# Minibinder mutations at the surface of a Fibrobacter HPr protein

A histidine, the residue that HPr proteins use to relay a phosphoryl group, sits in a loop at the binding site of this target, an HPr family phosphocarrier protein from Fibrobacter sp. The binder is a helical protein of 70 residues.

Target sequence: MITKKFVVQEEYGIHARPAAKIVEKCQQFNSKIKICNGCSEADGCSILQLLLLAANKGEQIEVSADGSDEEKAIAELSELFENGSGI

Starting binder: SDDELRALLEEAKANYGPEVSRILTKWAFKYLEDEEAITIETLRKIIEETDDPVEKMAAKIFLEILKAEN

Backbone model:
Amino acid sequence: MITKKFVVQEEYGIHARPAAKIVEKCQQFNSKIKICNGCSEADGCSILQLLLLAANKGEQIEVSADGSDEEKAIAELSELFENGSGI
Amino acid sequence: SDDELRALLEEAKANYGPEVSRILTKWAFKYLEDEEAITIETLRKIIEETDDPVEKMAAKIFLEILKAEN
């Protein structure tokens, strides 16, 4: 299991477009992906849970991947959060 | 509007969780590809005409999301 921390960069947080990008990426992997904001946790493949997370701009989130491709999953999710793909 | 969205999300989780999530994911992917594929007008029409409570809930949620972005 690999865990990495990110800061939400999107002005409105993880709303429809950022949440959809996260789900689209997470569906490419076999690993179980979870996203936590300290108070709540979301399955990375569930857009409903991601929206309920209510992660706002400037808040820290913790992303974990646990599975056969966990290293690739964290690397690609890192790119999504850090390179401004709408997150 | 954030209060309305949260209330809808909680209701969806309690009543239709996986089913609403599937429909929302499908529409969100279409929206990423083409923002005109999912509009406030098309969502309002679905809310008025659908007889599927899961589709209605998903449409209400997506409508509130789009209203917050505009």

Every effect described here rests on a computer model's assessment of a predicted interface, so neither structures nor outcomes are measured. Each variant is compared with the parent sequence, the best design up to that point, and all mutations are in the binder.

## K13I/L32Y

The binder's Lys13, in helix 1, rests on target Leu52, while Leu32, in helix 2, lies against target Arg17, Ala20 and Lys21. Predicted affinity is lower with the two mutations. Ile13 shifts to target Leu48, and Tyr32 hydrogen-bonds to Lys21 but leaves Ala20. Binder Ser21 also loses its hydrogen bond to target Ser46, so the new contacts may not repay those lost.

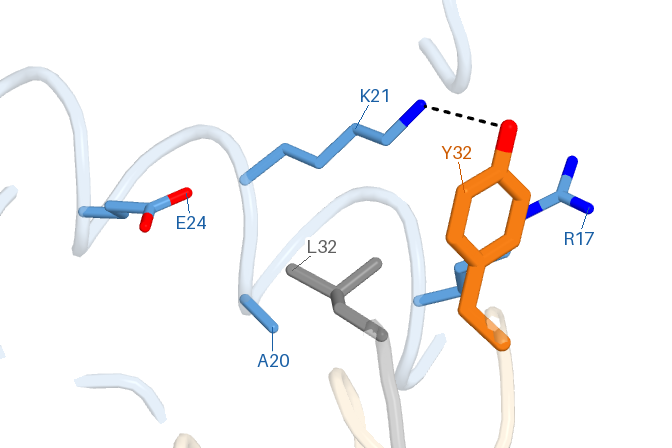
L32Y, with the old side chain in gray, the new in orange, and target Arg17, Ala20, Lys21 and Glu24 in blue. Each close-up shows one of several predicted models, with close polar atoms joined by dashes; only those that persist from model to model count as bonds in the text.

## E10Y/A12Y/I65V

In helix 1, Glu10 touches target Leu52 and Ala12 touches target Leu48; Ile65, in helix 4, spans target Ala16 and Leu51. This variant comes out far behind in the prediction and has no reliable placement on the target. Two large rings might crowd the leucines while valine shortens a hydrophobic contact.

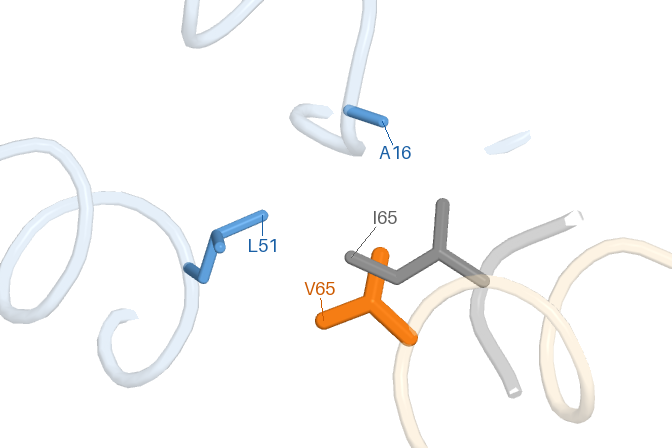
I65V beside target Ala16 and Leu51.

## L9I/I65W

Leu9 of helix 1 nestles among target Leu48, Leu51 and Leu52, and binder Ile65 meets target Ala16 and Leu51. Predicted affinity is far lower, and the binding orientation becomes uncertain. Both replacements are hydrophobic, which suggests that this patch also selects for shape.

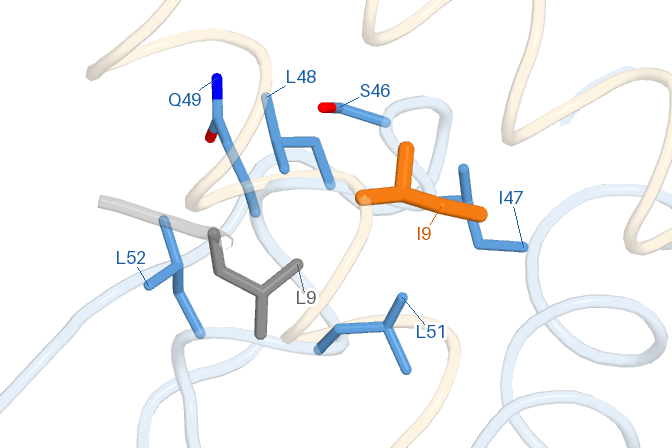
L9I, laid onto the parent's pose, near target Leu48, Leu51 and Leu52.

## L32K/E69D

Lysine replaces the leucine covering target Arg17, Ala20 and Lys21, and aspartate replaces the helix 4 glutamate that hydrogen-bonds to target His15. The pair comes out behind in the prediction. Lys32 forms a salt bridge with target Glu24 but keeps only Lys21 of the former partners. The shorter Asp69 hardly reaches His15, and binder Ile65 leaves target Leu51. The added charge pair apparently cannot offset these losses.

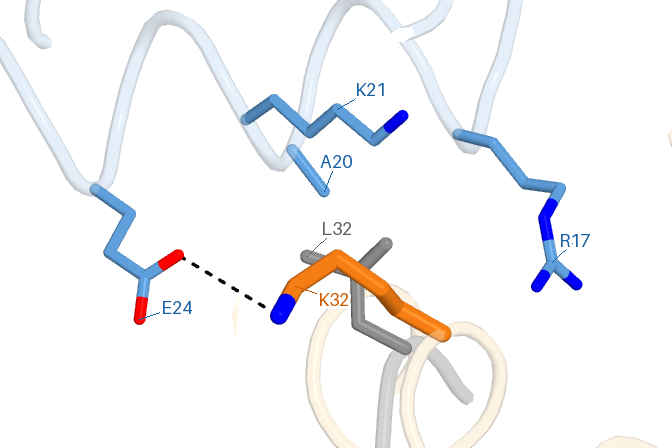
L32K with target Arg17, Ala20, Lys21 and Glu24.

## L24P/E35D

Leu24 of helix 2 grazes target Ile47 and Leu48, and Glu35, in the following loop, forms a salt bridge with target Arg17. The prediction puts this variant far behind, without a dependable pose. Proline lacks the backbone NH that a helix needs and may distort helix 2, although the shorter reach of Asp35 could also contribute.

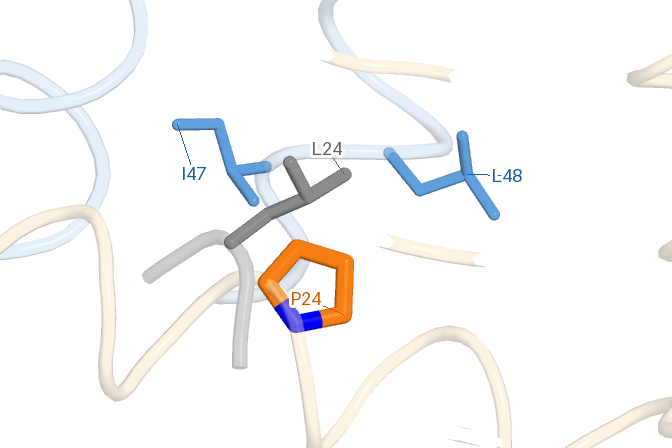
L24P next to target Ile47 and Leu48.

## L9W/S21M

Binder Leu9 contacts target Leu48, Leu51 and Leu52, while Ser21, in helix 2, hydrogen-bonds to target Ser46. Predicted affinity is much lower, and no trustworthy complex emerges. Tryptophan may be too large for the leucine cluster, and methionine has no hydroxyl to preserve the hydrogen bond.

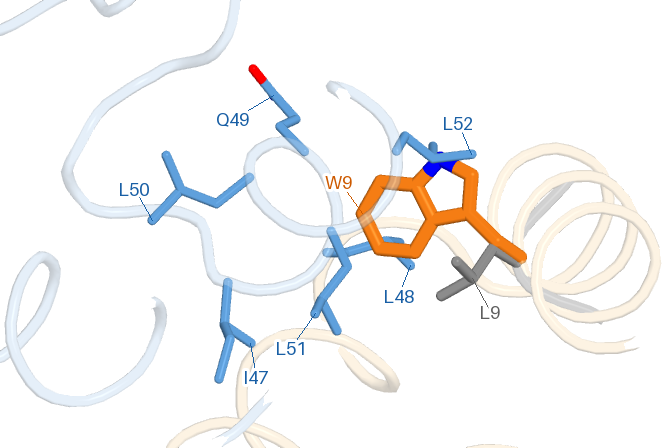
L9W, superimposed on the parent's pose, with target residues Ile47 through Leu52.

## S21A/A28V

These helix 2 mutations remove the hydroxyl that bonds to target Ser46 and enlarge Ala28, which lightly touches target Ala20 and Ile47. The variant falls far behind in the prediction, with its position on the target unresolved. The missing hydrogen bond is a plausible cause, as is a β-branched valine where the helix approaches the target.

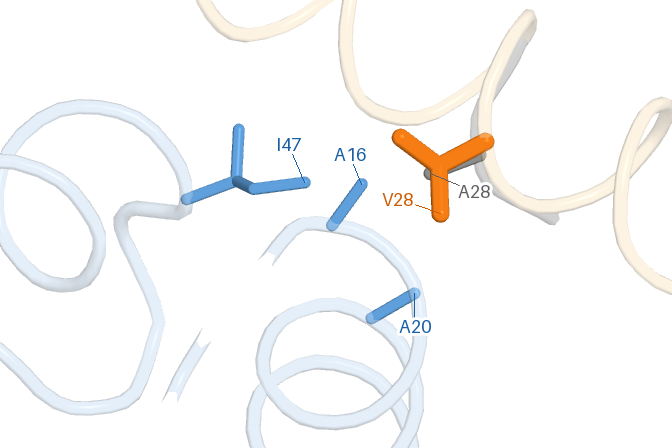
A28V facing target Ala16, Ala20 and Ile47.

## A28W/F29Y/I65V

Binder Ala28 skims target Ala20 and Ile47, its neighbor Phe29 covers target Ala20, Val23, Glu24 and Gln27, and Ile65 contacts target Ala16 and Leu51. Together, the mutations lower predicted affinity. Trp28 finds room against Ala16, Ala20 and Ile47, and Tyr29 hydrogen-bonds to Gln27 and the Glu24 backbone. However, Tyr29 gives up Ala20 and Val23, and Val65 misses Leu51, so lost hydrophobic packing may outweigh the additions.

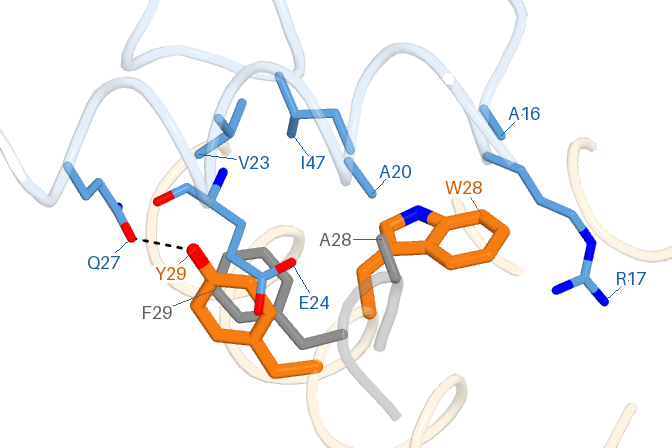
F29Y and A28W with target Ala16, Ala20, Val23, Glu24, Gln27 and Ile47.

## E10T/S21L

Threonine replaces the glutamate lying on target Leu52, and leucine replaces the serine bonded to target Ser46. Predicted affinity is far lower, and the binder cannot be placed with confidence. Methionine, alanine and leucine at position 21 all accompany this result, suggesting a need for a polar group, though none is tested alone.

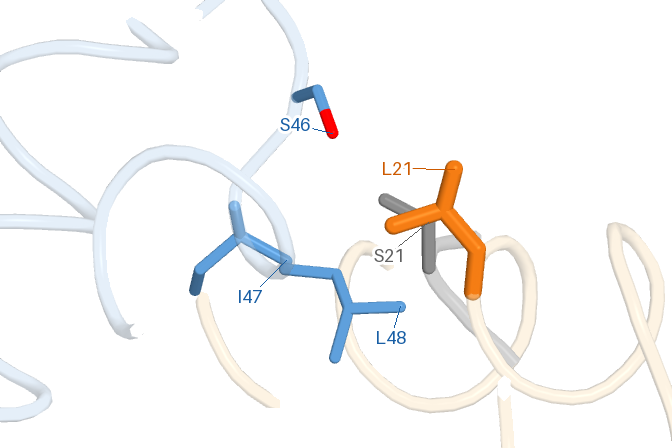
S21L near target Ser46, Ile47 and Leu48.

## V20A/S21N

In helix 2, Val20 has no consistent target contact, and Ser21 hydrogen-bonds to target Ser46. This variant comes out ahead in the prediction and becomes the parent sequence. Asn21 keeps the Ser46 bond, adds hydrogen bonds to the backbone of target Ile47 and Leu48, and fits against Ser46 and Leu48. Ala20 only brushes Leu48, and binder Leu32 loses target Arg17. Backbone groups at the start of a helix often lack partners, so the amide's reach toward them is the likeliest source of the gain.

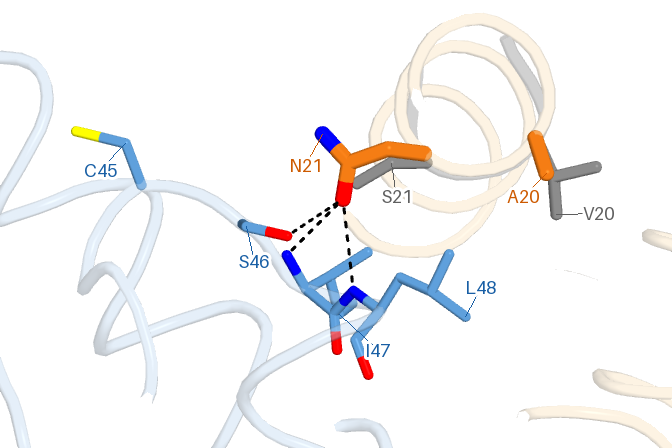
S21N and V20A with target Cys45, Ser46, Ile47 and Leu48.

## K13L/L24E

Binder Lys13 leans on target Leu52, and Leu24 makes marginal contact with target Ile47 and Leu48. Predicted affinity is essentially unchanged, and the parent sequence stays. Leu13 moves to target Leu48 and Gln49, Glu24 settles against Ile47 and Leu48, and binder Leu32 regains target Arg17. The cost of putting a carboxylate beside hydrophobic side chains may cancel the extra packing.

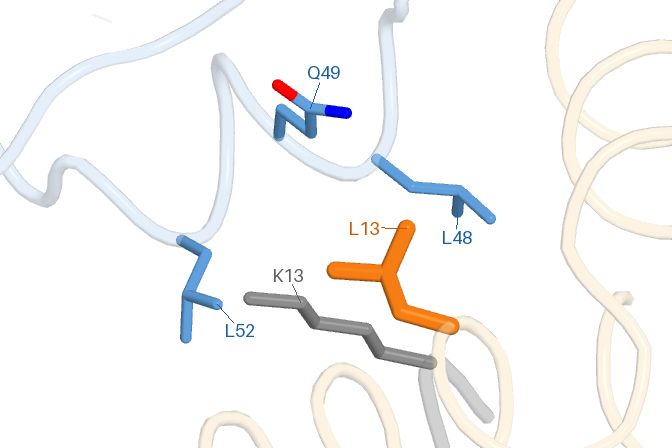
K13L beside target Leu48, Gln49 and Leu52.

## K13Q/A28G

The lysine on target Leu52 becomes glutamine, and the alanine grazing target Ala20 and Ile47 becomes glycine. Predicted affinity is higher, and both mutations are carried forward. Gln13 spans target Leu48 and Leu52, whereas isoleucine and leucine here both abandon Leu52. Gly28 scarcely touches Ala20. Elsewhere in the binder, Leu32 recovers target Arg17, while Leu9 loses Leu48 and Glu10 loses Leu52. A neutral side chain reaching both leucines may help, but its effect cannot be separated from the glycine's.

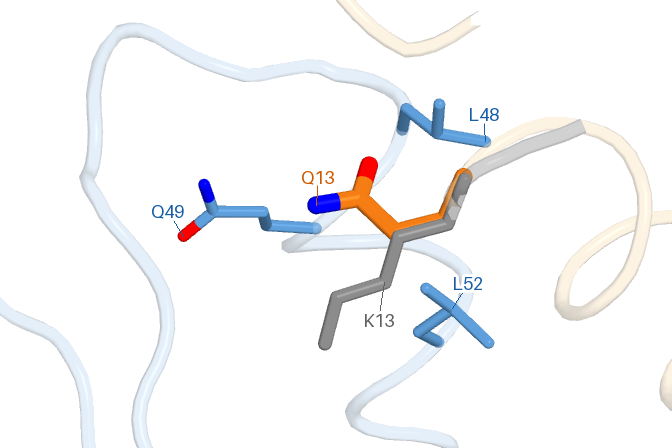
K13Q beside target Leu48, Gln49 and Leu52.

## Y31W/L32R

Near the end of helix 2, Tyr31 contacts target Ala16, and Leu32 contacts target Arg17, Ala20 and Lys21. The variant comes out far behind in the prediction. Trp31 touches Ala16 and Arg17, while Arg32 pairs with target Glu24 but brings its positive charge close to Lys21. In helix 4, Phe62 loses Ala16 and Ile65 loses target Leu51. Charge repulsion and displacement by the larger ring are both possible explanations.

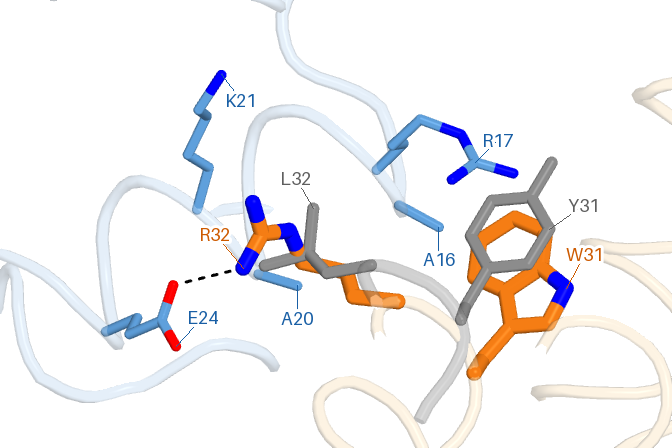
L32R and Y31W with target Ala16, Arg17, Ala20, Lys21 and Glu24.

## K30A/L43M

Neither Lys30 in helix 2 nor Leu43 in helix 3 maintains contact with the target. The variant is about level with the parent sequence in the prediction and is not retained. Binder Leu24 gains packing against target Leu48, but both new residues stay off the interface, which probably explains the neutral result.

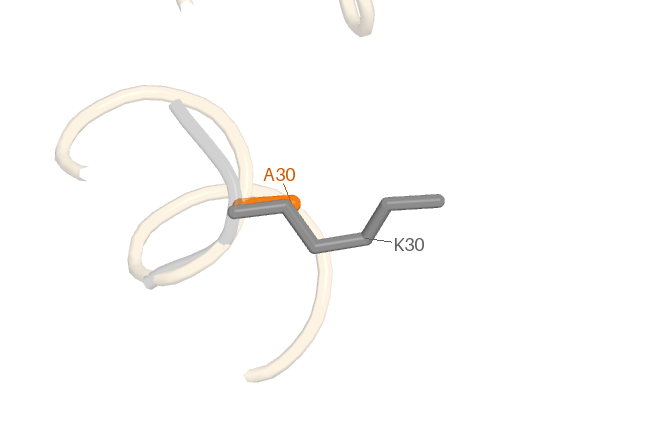
K30A, with no target residue close enough to draw.

## T25I/L32Y/E35N

Thr25 of helix 2 lightly touches target Val23, Gln27 and Ile47. Binder Leu32 covers target Arg17, Ala20 and Lys21, and Glu35 forms the salt bridge to Arg17. With all three replaced, predicted affinity is much lower. Ile25 sits against Val23 and Ile47, but Tyr32 again misses Ala20, and Asn35 offers Arg17 only a neutral hydrogen bond. Binder Gln13 and Asn21 lose their packing against target Leu48, and Phe29 loses Val23, suggesting a poorer fit across the site.

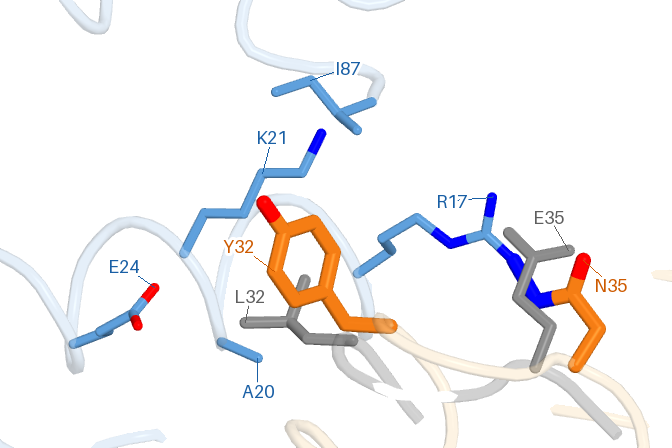
L32Y and E35N near target Arg17, Ala20, Lys21 and Glu24.

## W27F/Y31L

Trp27 of helix 2 has no persistent target contact, while Tyr31 rests on target Ala16. The prediction places this pair ahead, and both enter the parent sequence. Phe27 remains off the interface, and Leu31 lies against target Arg17. Binder Leu24 gains packing against target Leu48 as Ala12 loses it. Leucine may suit the aliphatic stem of the arginine, although Phe27 could also act through the binder's own packing.

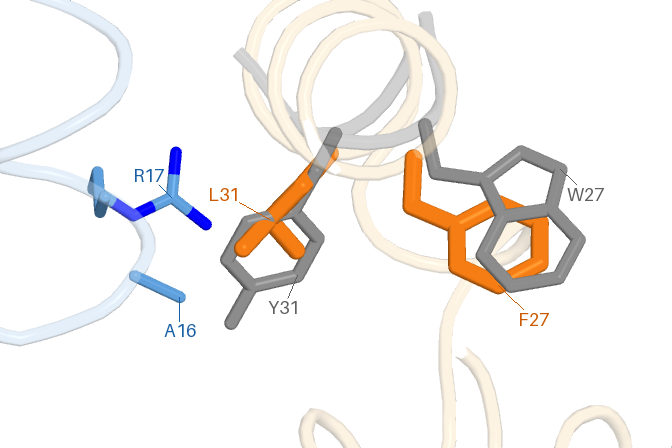
Y31L and W27F with target Ala16 and Arg17.

## G28K/E69R

Binder Gly28 just reaches target Ala20 and Ile47, while Glu69 lies against target Tyr12 and His15 and hydrogen-bonds to the histidine. Predicted affinity is far lower, with no well-defined binding mode. Lys28 would probably place a charge against hydrophobic surface, and Arg69 would reverse the charge facing His15, near target Arg17.

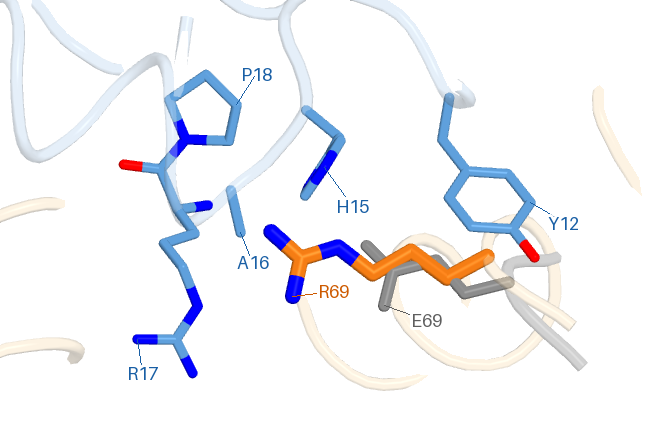
E69R, laid onto the parent's pose, near target Tyr12, His15 and Arg17.

## A12V/L24Y

Both binder positions face target Leu48, Ala12 glancingly and Leu24 more closely. Enlarging them leaves the variant far behind in the prediction. Val12 and Tyr24 make much the same contacts as before, but binder Leu9 and Ile65 both lose target Leu51, and Leu32 loses target Arg17. Binder Glu10 and Glu69 gain contacts with target Leu52 and Ala16, respectively, so the added bulk may shift the binder into a less favorable position.

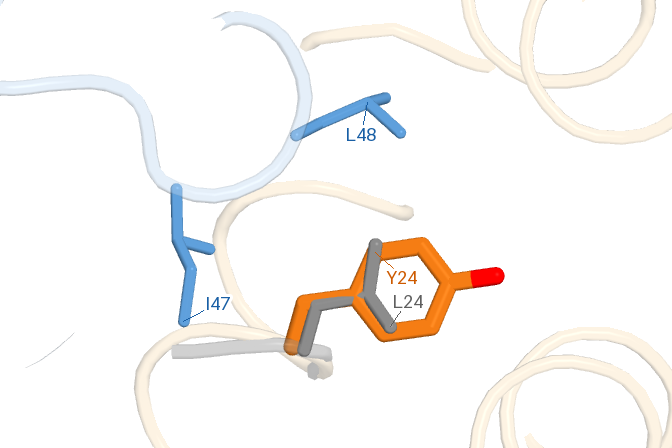
L24Y next to target Ile47 and Leu48.

## G17P/P18E/E48R

At the start of binder helix 2, Gly17 brushes target Leu48; the adjacent Pro18 and helix 3's Glu48 have no regular target partner. Predicted affinity is higher, and all three mutations are kept. The new residues engage the target no more than the old, so their own contacts do not explain the gain. In helix 1, however, Arg6 now meets target Leu52 and Ala12 returns to Leu48, perhaps because moving the proline adjusts the turn between the helices.

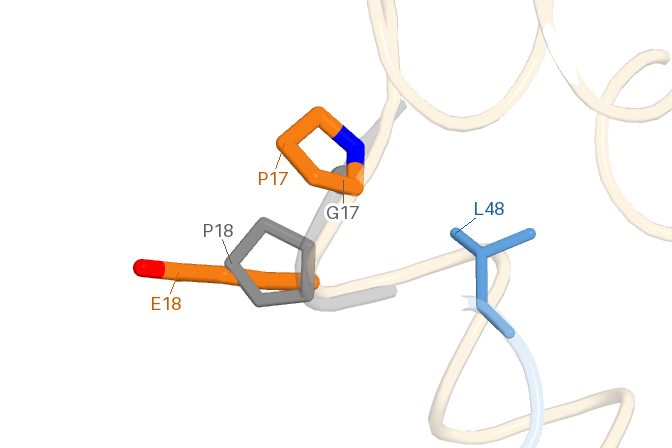
G17P and P18E with target Leu48.

## K13Q/G17P/P18E/V20A/S21N/W27F/A28G/Y31L/E48R

The best design combines these retained mutations. It comes out far ahead of the starting binder in the prediction, and its interface is modelled with confidence.

Final binder: SDDELRALLEEAQANYPEEANRILTKFGFKLLEDEEAITIETLRKIIRETDDPVEKMAAKIFLEILKAEN

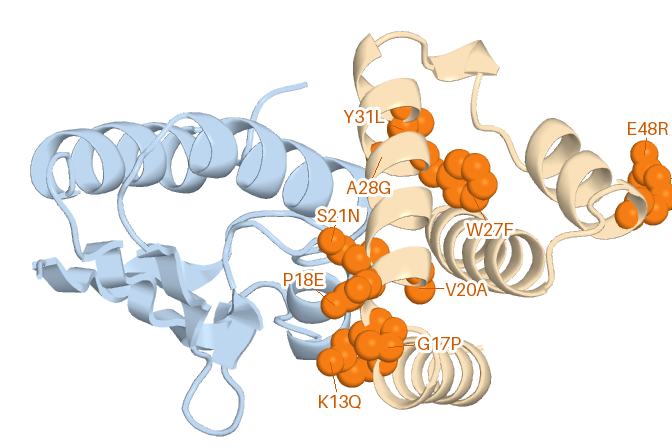
The final complex, with the target in pale blue, the binder in pale orange, and side chains that differ from the start as orange spheres.

The predictions favor a binder that surrounds the target's Leu48, Leu51 and Leu52 with closely fitted side chains. Binder Leu9, Ala12, Leu24 and Ile65 supply aliphatic surface, Gln13 spans Leu48 and Leu52, and Arg6 hydrogen-bonds to the Leu52 backbone. Beside this patch, the preferred residue at binder position 21 is asparagine, whose small polar side chain suits target Ser46 and the backbone of Ile47 and Leu48.

Along the other target helix in the site, the favored design places Phe29 against target Val23, Glu24 and Gln27, Phe62 against Ala16, and Gly28 opposite Ala20. Binder Leu31 and Leu32 both contact target Arg17. Two glutamates complete the interface, Glu35 pairing with Arg17 and Glu69 hydrogen-bonding to target His15.

The predictions disfavor nonpolar residues at binder position 21, proline within helix 2 at 24, added bulk at 12, reshaped side chains at 9 and 65, and replacement of either glutamate. They also disfavor tyrosine or a positive charge at 32, even when a new hydrogen bond or salt bridge forms. Because every variant combines mutations, these preferences for individual positions remain inferences.